User: A tryptophan sits among the strands and loops of this site on a small secreted protein from leotiomyceta. How does the starting minibinder meet it?

Target: MHFTQTLIAALAAASSAVAAPAEPAAKSMMAPAPQWTIEKLQRVCDKGDQQCTWTFGINTHVDKAPATACKLEVKGPGASRAKGGPARCGDYTVTSGWSGQFGEGKGFTTLSVVDNKKRLIVWPAYNDNQVKDGKPVQPDQSYAPQTI

Starting binder: DDNFELTPEQKAEIKKKAKEYGVGDAPAVAELVEIFMSLPDVPQTEETREKILEAVLQILVAMQQQ

The two are predicted to dock like this:
Amino acid sequence: MHFTQTLIAALAAASSAVAAPAEPAAKSMMAPAPQWTIEKLQRVCDKGDQQCTWTFGINTHVDKAPATACKLEVKGPGASRAKGGPARCGDYTVTSGWSGQFGEGKGFTTLSVVDNKKRLIVWPAYNDNQVKDGKPVQPDQSYAPQTI
Amino acid sequence: DDNFELTPEQKAEIKKKAKEYGVGDAPAVAELVEIFMSLPDVPQTEETREKILEAVLQILVAMQQQ
Repeated sequence: MHFTQTLIAALAAASSAVAAPAEPAAKSMMAPAPQWTIEKLQRVCDKGDQQCTWTFGINTHVDKAPATACKLEVKGPGASRAKGGPARCGDYTVTSGWSGQFGEGKGFTTLSVVDNKKRLIVWPAYNDNQVKDGKPVQPDQSYAPQTI
Repeated sequence: DDNFELTPEQKAEIKKKAKEYGVGDAPAVAELVEIFMSLPDVPQTEETREKILEAVLQILVAMQQQ
């Protein structure tokens, strides 16, 4: 194999260069994977902060598949600041953790969203001010997946 | 309780990295790493822990600026 871009590299690819295996394909084969969009993420907590429900769509933008609907319920005192999950949404597993390390009023939640089949993960993050009114976050946020 | 737990040596590494990234609170960083390492079927390798730590640190840098 070889890398043949500006042509110092021998490139992987298919290729037949005369005589022989020359193989097809192309060119640089490292098309970037699409970012995942977390659609319409919202958090709704009860008045006593004893349960918060996170709802969102997971859109990987592959083959026009519909977004996967996901719900993560966090229960217990201080639910808006508690660890959530794991919860299963189709092929995905979701957890969440809250951090107040930057001080009062600067709390935020980081989720992890794992595609269990493809072994890909994103870590969506939302500050408390984005979610405290219970409305869907706009615009939707997107993240590049990584292997895990 | 099946939660992943960091060793003292790993927590010391996290403290050093949190300082290097300017995000400060090593216990909070460690807590997120433990949560994400506790996902079902996450490989329990040093490579995976380092990837998760880097991701957490980059998220914290971004969130600090918001």

Reply: Binder Phe36 in helix 2 and Ala55 and Ile59 in helix 3 gather around that residue, target Trp123. Every structure here, and every gain, loss or tie, is a computed estimate rather than a measurement. Each design is compared with the incumbent, the best so far.

User: In the binder's loops, Val23 touches target Phe102 and hydrogen-bonds through its backbone to Gln101, while Pro40 meets target Pro86. With valine 23 to glycine and proline 40 to serine, does the binder hold on differently?

Reply: Yes, it is predicted to lose hold badly, with no reliable placement. Both substitutions may loosen the loops, but their effects are not separated.

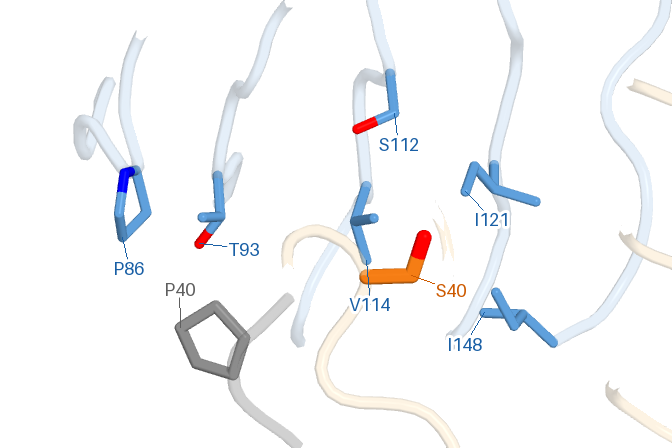
Proline 40 (gray) to serine (orange), overlaid on the earlier pose, near target Pro86 and Ser112 (blue). These views use one predicted model apiece and draw its polar contacts as dashes; a bond that most other predictions lack is treated as absent in the text.

User: Binder Leu32 rests against target Gly97. Do valine 23 to leucine and leucine 32 to alanine reduce affinity?

Reply: Yes, predicted affinity falls sharply, and no dependable pose emerges. Leucine may crowd the loop, or alanine may leave a gap over Gly97.

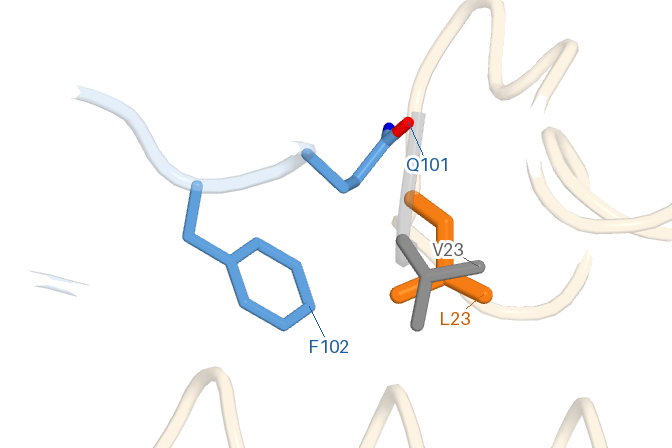
Valine 23 to leucine, beside target Gln101 and Phe102.

User: Binder Lys51 and Gln66 hydrogen-bond to target Thr147 and Asn127, respectively. What is the impact of lysine 51 to leucine with glutamine 66 to isoleucine?

Reply: Strongly negative, the predictions suggest, with the placement uncertain. Neither new side chain can hydrogen-bond, which could explain it.

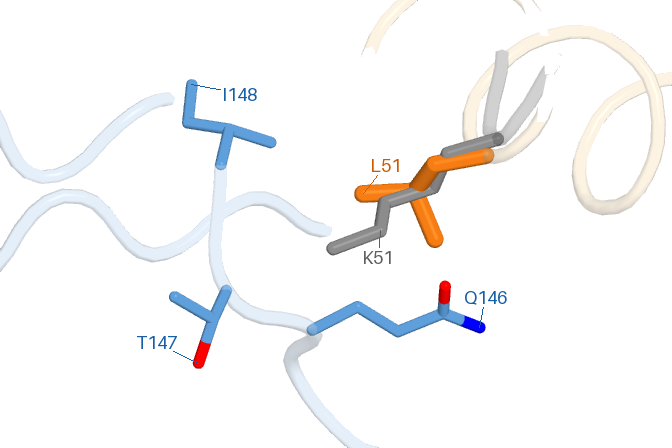
Lysine 51 to leucine, beside target Thr147 and Ile148.

User: Binder Lys11, in helix 1, has no steady target contact. Would lysine 11 to leucine with valine 23 to proline improve on the incumbent?

Reply: No, a large predicted setback, without a trustworthy pose. Proline may distort the backbone that meets target Gln101.

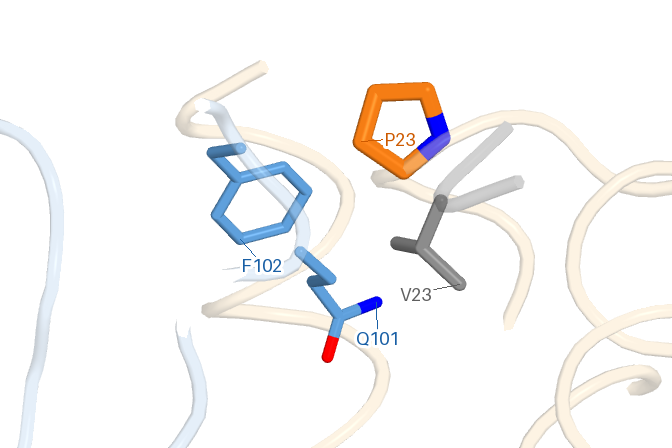
Valine 23 to proline, overlaid on the earlier pose, near target Gln101 and Phe102.

User: Binder Asn3 grazes target Lys83, and Gln64 lies against target Phe102. Do asparagine 3 to tyrosine and glutamine 64 to methionine change the hold?

Reply: Not really; the modelled hold is similar. Both keep their contacts, though binder Asp41 loses its backbone hydrogen bond to target Arg119. Position 64 apparently does not need its amide.

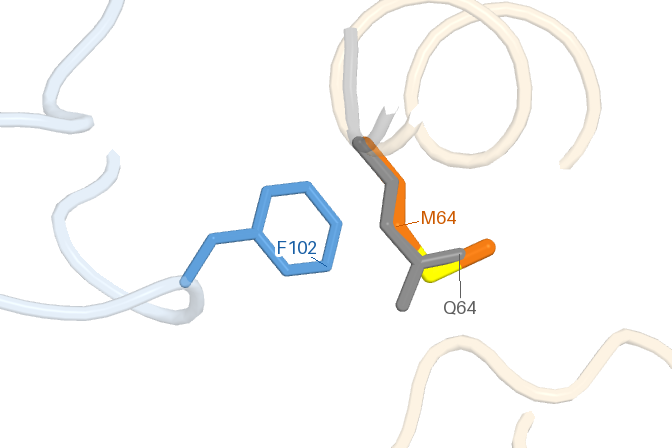
Glutamine 64 to methionine, beside target Phe102.

User: Binder loop residue Asp25 touches target Gln101. Do aspartate 25 to glutamate and leucine 32 to isoleucine reduce affinity?

Reply: Yes, computed affinity drops steeply, leaving no convincing pose. Both changes are conservative, so length at 25 or branching at 32 may matter.

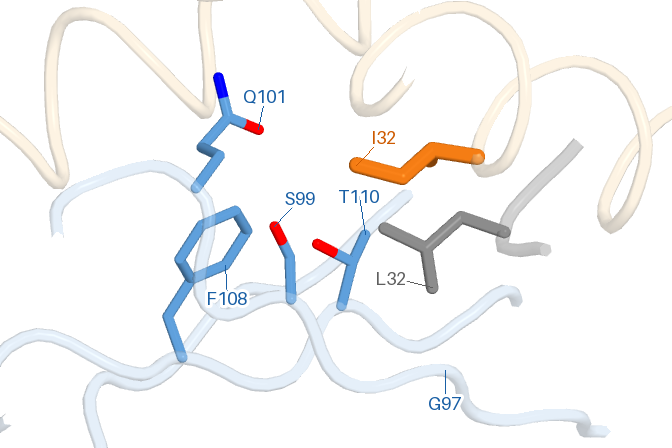
Leucine 32 to isoleucine, near target Gly97 and Phe108.

User: Binder Leu60, in helix 3, contacts target Gln101, Phe102 and Phe108. How would you describe aspartate 25 to leucine with leucine 60 to alanine?

Reply: Positive, by prediction, and this becomes the incumbent. Leu25 still meets Gln101, Ala60 touches only Phe102, and binder Ile59 trades target Thr110 for Phe108. A smaller residue may let the helix settle, though neither substitution is isolated.

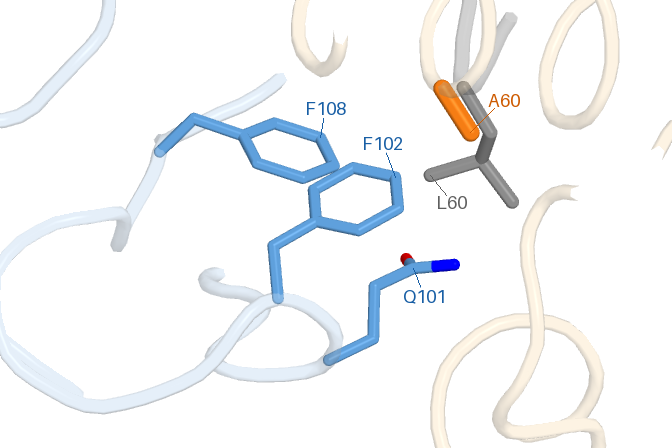
Leucine 60 to alanine, beside target Gln101, Phe102 and Phe108.

User: Would leucine 25 to aspartate, by target Gln101, with proline 40 to serine, by target Pro86, improve on that?

Reply: Yes, a predicted improvement, and both carry forward with Ala60. Asp25 has no steady contact, but Ser40 hydrogen-bonds to target Ser112, and binder Phe36 also reaches target Thr95 and Ser96. Helix 2 may sit better against the strands.

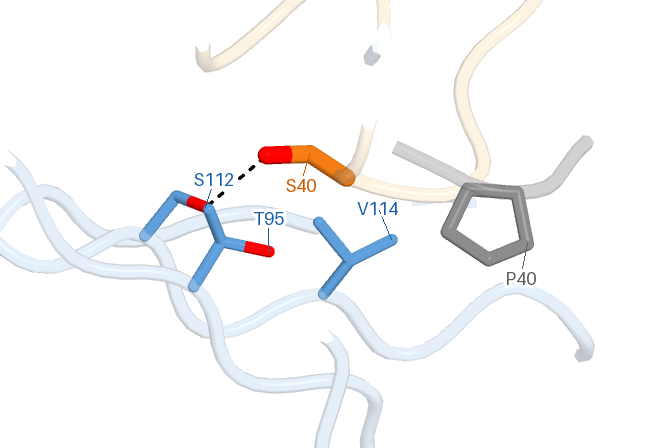
Proline 40 to serine, with the old binder overlaid on the new pose, near target Thr95 and Ser112.

User: Binder Phe36 now spans target Thr95, Ser96, Thr110, Leu111, Ser112 and Trp123, while Gln64 meets Phe102. Do phenylalanine 36 to methionine and glutamine 64 to leucine alter the hold?

Reply: Yes, the expected hold is far weaker. The binder shifts, with Leu64 still on Phe102 but Met36 reaching only Thr110 and Trp123. Losing the broad ring is a plausible cause.

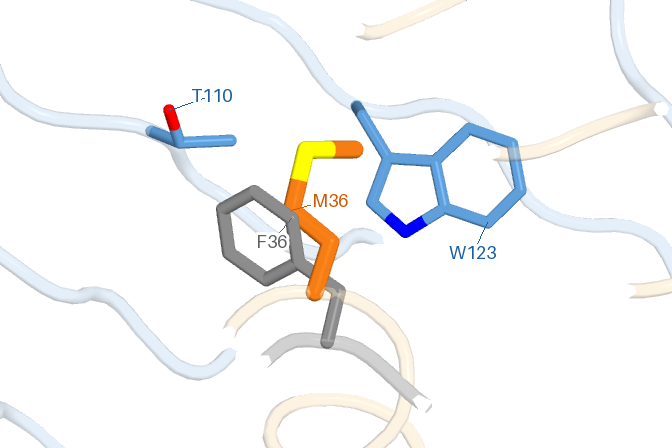
Phenylalanine 36 to methionine, with the old binder overlaid on the new pose, near target Thr110 and Trp123.

User: Binder Leu39, in helix 2, touches target Pro86 and Thr95, with a backbone hydrogen bond to the latter. Does leucine 39 to lysine reduce affinity?

Reply: No, it raises predicted affinity, making a new incumbent. Lysine keeps those contacts and hydrogen-bonds to the backbone of target Gly85. Its long stem and polar tip probably suit this loop.

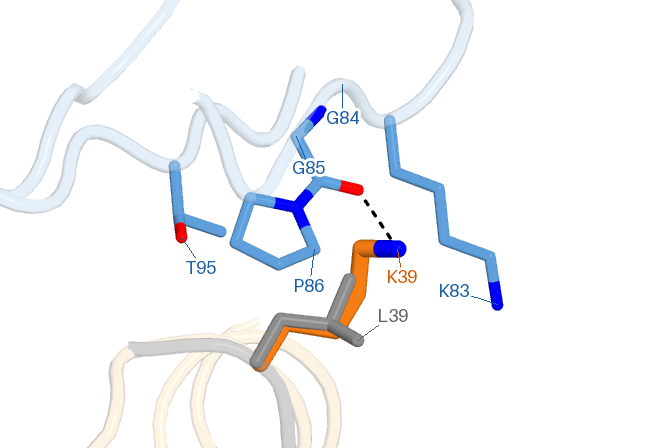
Leucine 39 to lysine, beside target Gly85, Pro86 and Thr95.

User: What is the impact of lysine 39 to tyrosine, at that same loop?

Reply: Negligible, according to the predictions, so lysine stays. Tyrosine loses target Gly85 but leans on Lys83, perhaps an even trade. Positive charge seems unnecessary.

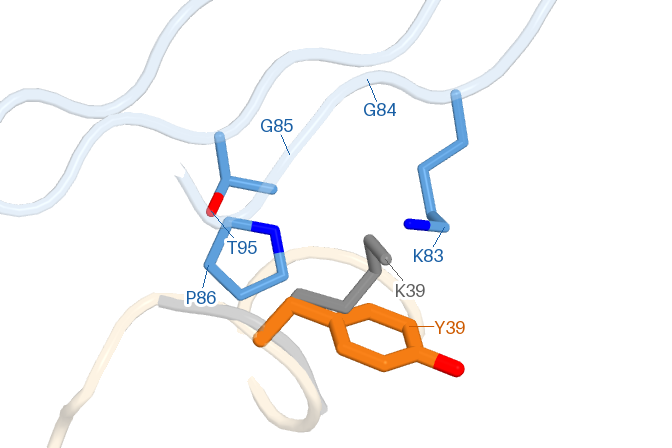
Lysine 39 to tyrosine, beside target Lys83, Gly85 and Pro86.

User: Binder Ala55 sits against target Trp123. Would alanine 55 to serine be an improvement?

Reply: No, it is computed as a lateral change. Serine hydrogen-bonds to Trp123, but binder Ile59 leaves target Phe108. That loss, or the cost of stripping water from the hydroxyl, may cancel the gain.

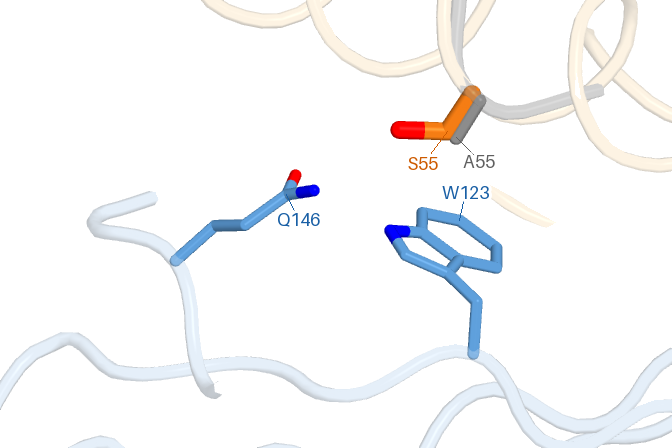
Alanine 55 to serine, beside target Trp123 and Gln146.

User: Binder Leu32 covers target Gly97, while Lys51 bonds to target Thr147 and touches Ile148. Do leucine 32 to threonine and lysine 51 to methionine change the hold?

Reply: Yes, the modelled hold weakens greatly. Thr32 has no steady contact, Met51 keeps only Ile148, and binder Val23 leaves target Gln101 and Phe102. Either substitution could be responsible.

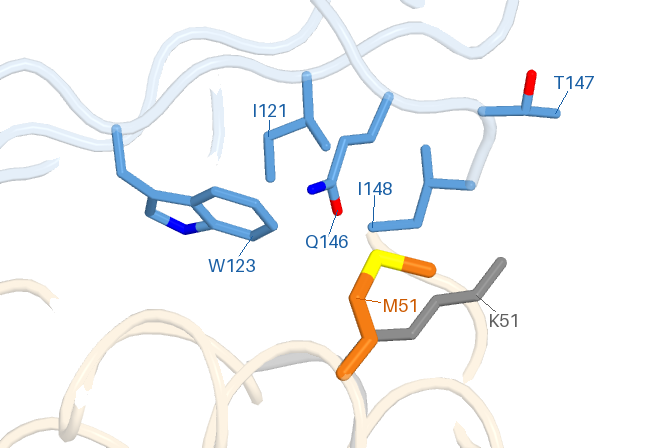
Lysine 51 to methionine, near target Thr147 and Ile148.

User: Binder Lys39 and Ser40 bond to target Gly85 and Ser112. Do lysine 39 to leucine and serine 40 to proline reduce affinity?

Reply: Yes, predicted affinity falls. The binder moves, with Leu39 on target Thr95 and Val114, and Pro40 on Pro86. The lost hydrogen bonds probably help seat helix 2.

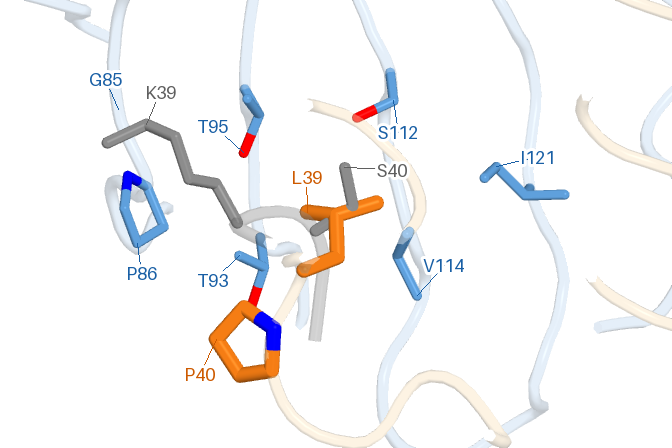
Lysine 39 to leucine and serine 40 to proline, near target Pro86, Thr95 and Ser112.

User: Binder loop residue Gly24 brushes target Gln101. How would you describe glycine 24 to leucine with serine 40 to tyrosine?

Reply: Strongly negative in the predictions. Neither new residue makes lasting contact, and binder Val23 and Lys39 lose their backbone hydrogen bonds. One or both loops may lack room for the bulk.

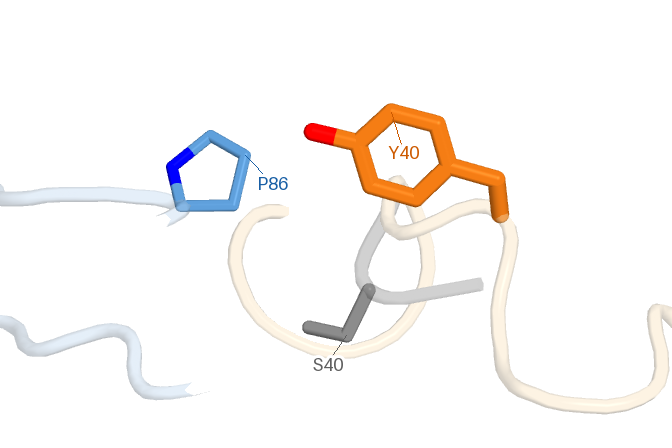
Serine 40 to tyrosine, with the old binder overlaid on the new pose, near target Pro86.

User: Binder Ile35 meets target Lys83, next to Phe36 on the strands. Would isoleucine 35 to glutamine with phenylalanine 36 to glutamate improve on the incumbent?

Reply: No, a setback is expected. In an altered pose, Gln35 skims target Trp98 and Gln101, and Glu36 retains only Thr110. Burying a charge where the ring sits is probably costly.

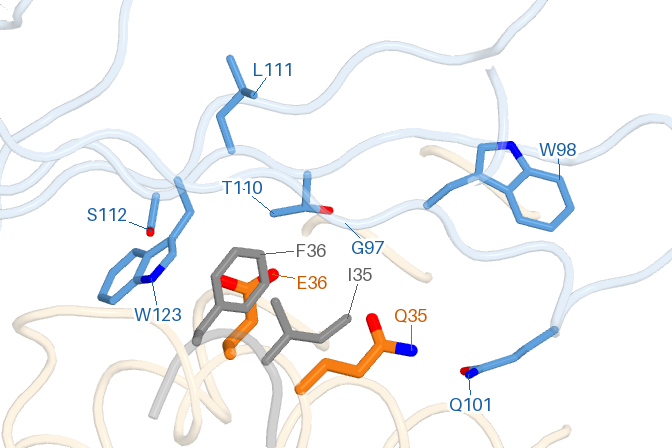
Isoleucine 35 to glutamine and phenylalanine 36 to glutamate, near target Trp98, Thr110 and Trp123.

User: In helix 3, binder Thr48 touches target Ile148, and Ile52 touches Trp123. Do threonine 48 to methionine and isoleucine 52 to valine change the hold?

Reply: Not really; it is predicted to be about the same. Both keep their partners, although binder Lys51 loses a hydrogen bond to target Thr147. This patch seems tolerant of modest size changes.

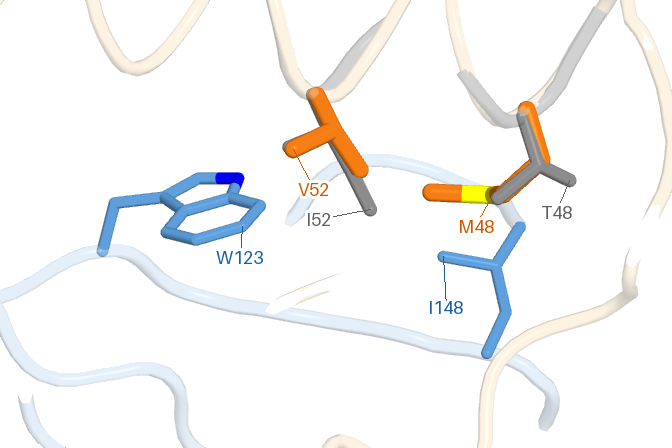
Threonine 48 to methionine and isoleucine 52 to valine, beside target Trp123 and Ile148.

User: With binder Val23 at target Gln101 and Phe102, and Lys39 bonded to Gly85 and Thr95, do valine 23 to phenylalanine and lysine 39 to methionine reduce affinity?

Reply: Yes, computed affinity declines. Phe23 keeps Phe102, and Met39 lies along target Lys83, Gly85, Pro86 and Thr95. Both positions lose their hydrogen bonds, which nonpolar contact apparently does not replace.

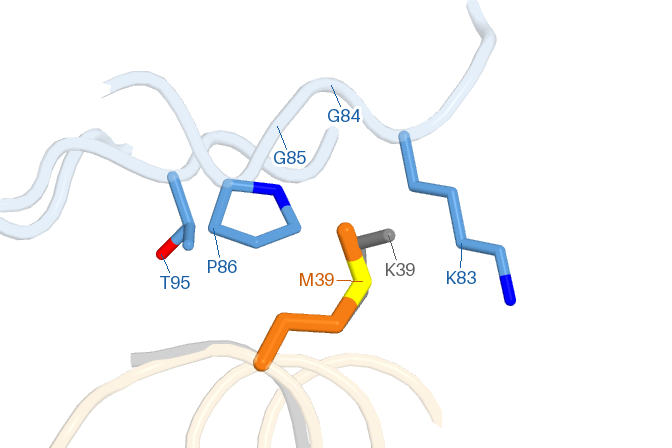
Lysine 39 to methionine, beside target Lys83, Gly85, Pro86 and Thr95.

User: Which design is best overall?

Reply: The one carrying leucine 39 to lysine, proline 40 to serine and leucine 60 to alanine, predicted to be far better than the start.

Final binder: DDNFELTPEQKAEIKKKAKEYGVGDAPAVAELVEIFMSKSDVPQTEETREKILEAVLQIAVAMQQQ

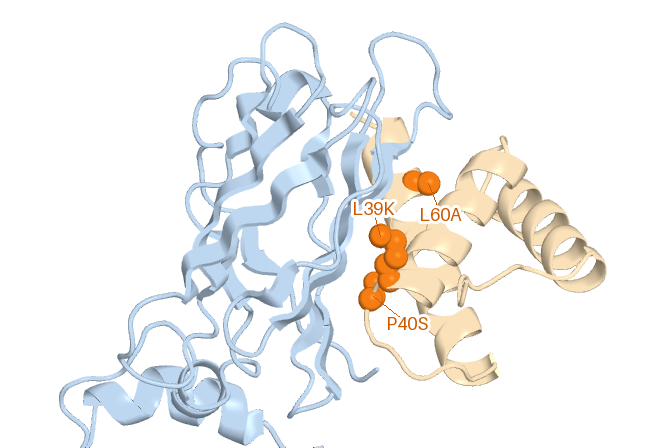
The final complex, with the target pale blue, the binder pale orange and the changed side chains as orange spheres.

User: What does this target want from a binder?

Reply: The predictions favor a nonpolar center: binder Phe36 across the target's strands and Trp123, Leu32 over Gly97, and Ile59 and Met63 against Phe108. Around it, they favor hydrogen bonds from the binder's Val23 backbone to target Gln101, a small polar residue at 40 to Ser112, and Lys51 to Thr147. Position 39 suits a long side chain with a polar tip, lysine or tyrosine, and a small residue appears to suit 60. Binder positions 48, 52 and 55 allow some variation.

They disfavor designs that remove the ring at 36, replace Val23 or Leu32, make 51 nonpolar, or add bulk at 24 and 40. Those warnings all come from paired substitutions, so each position's share remains an inference.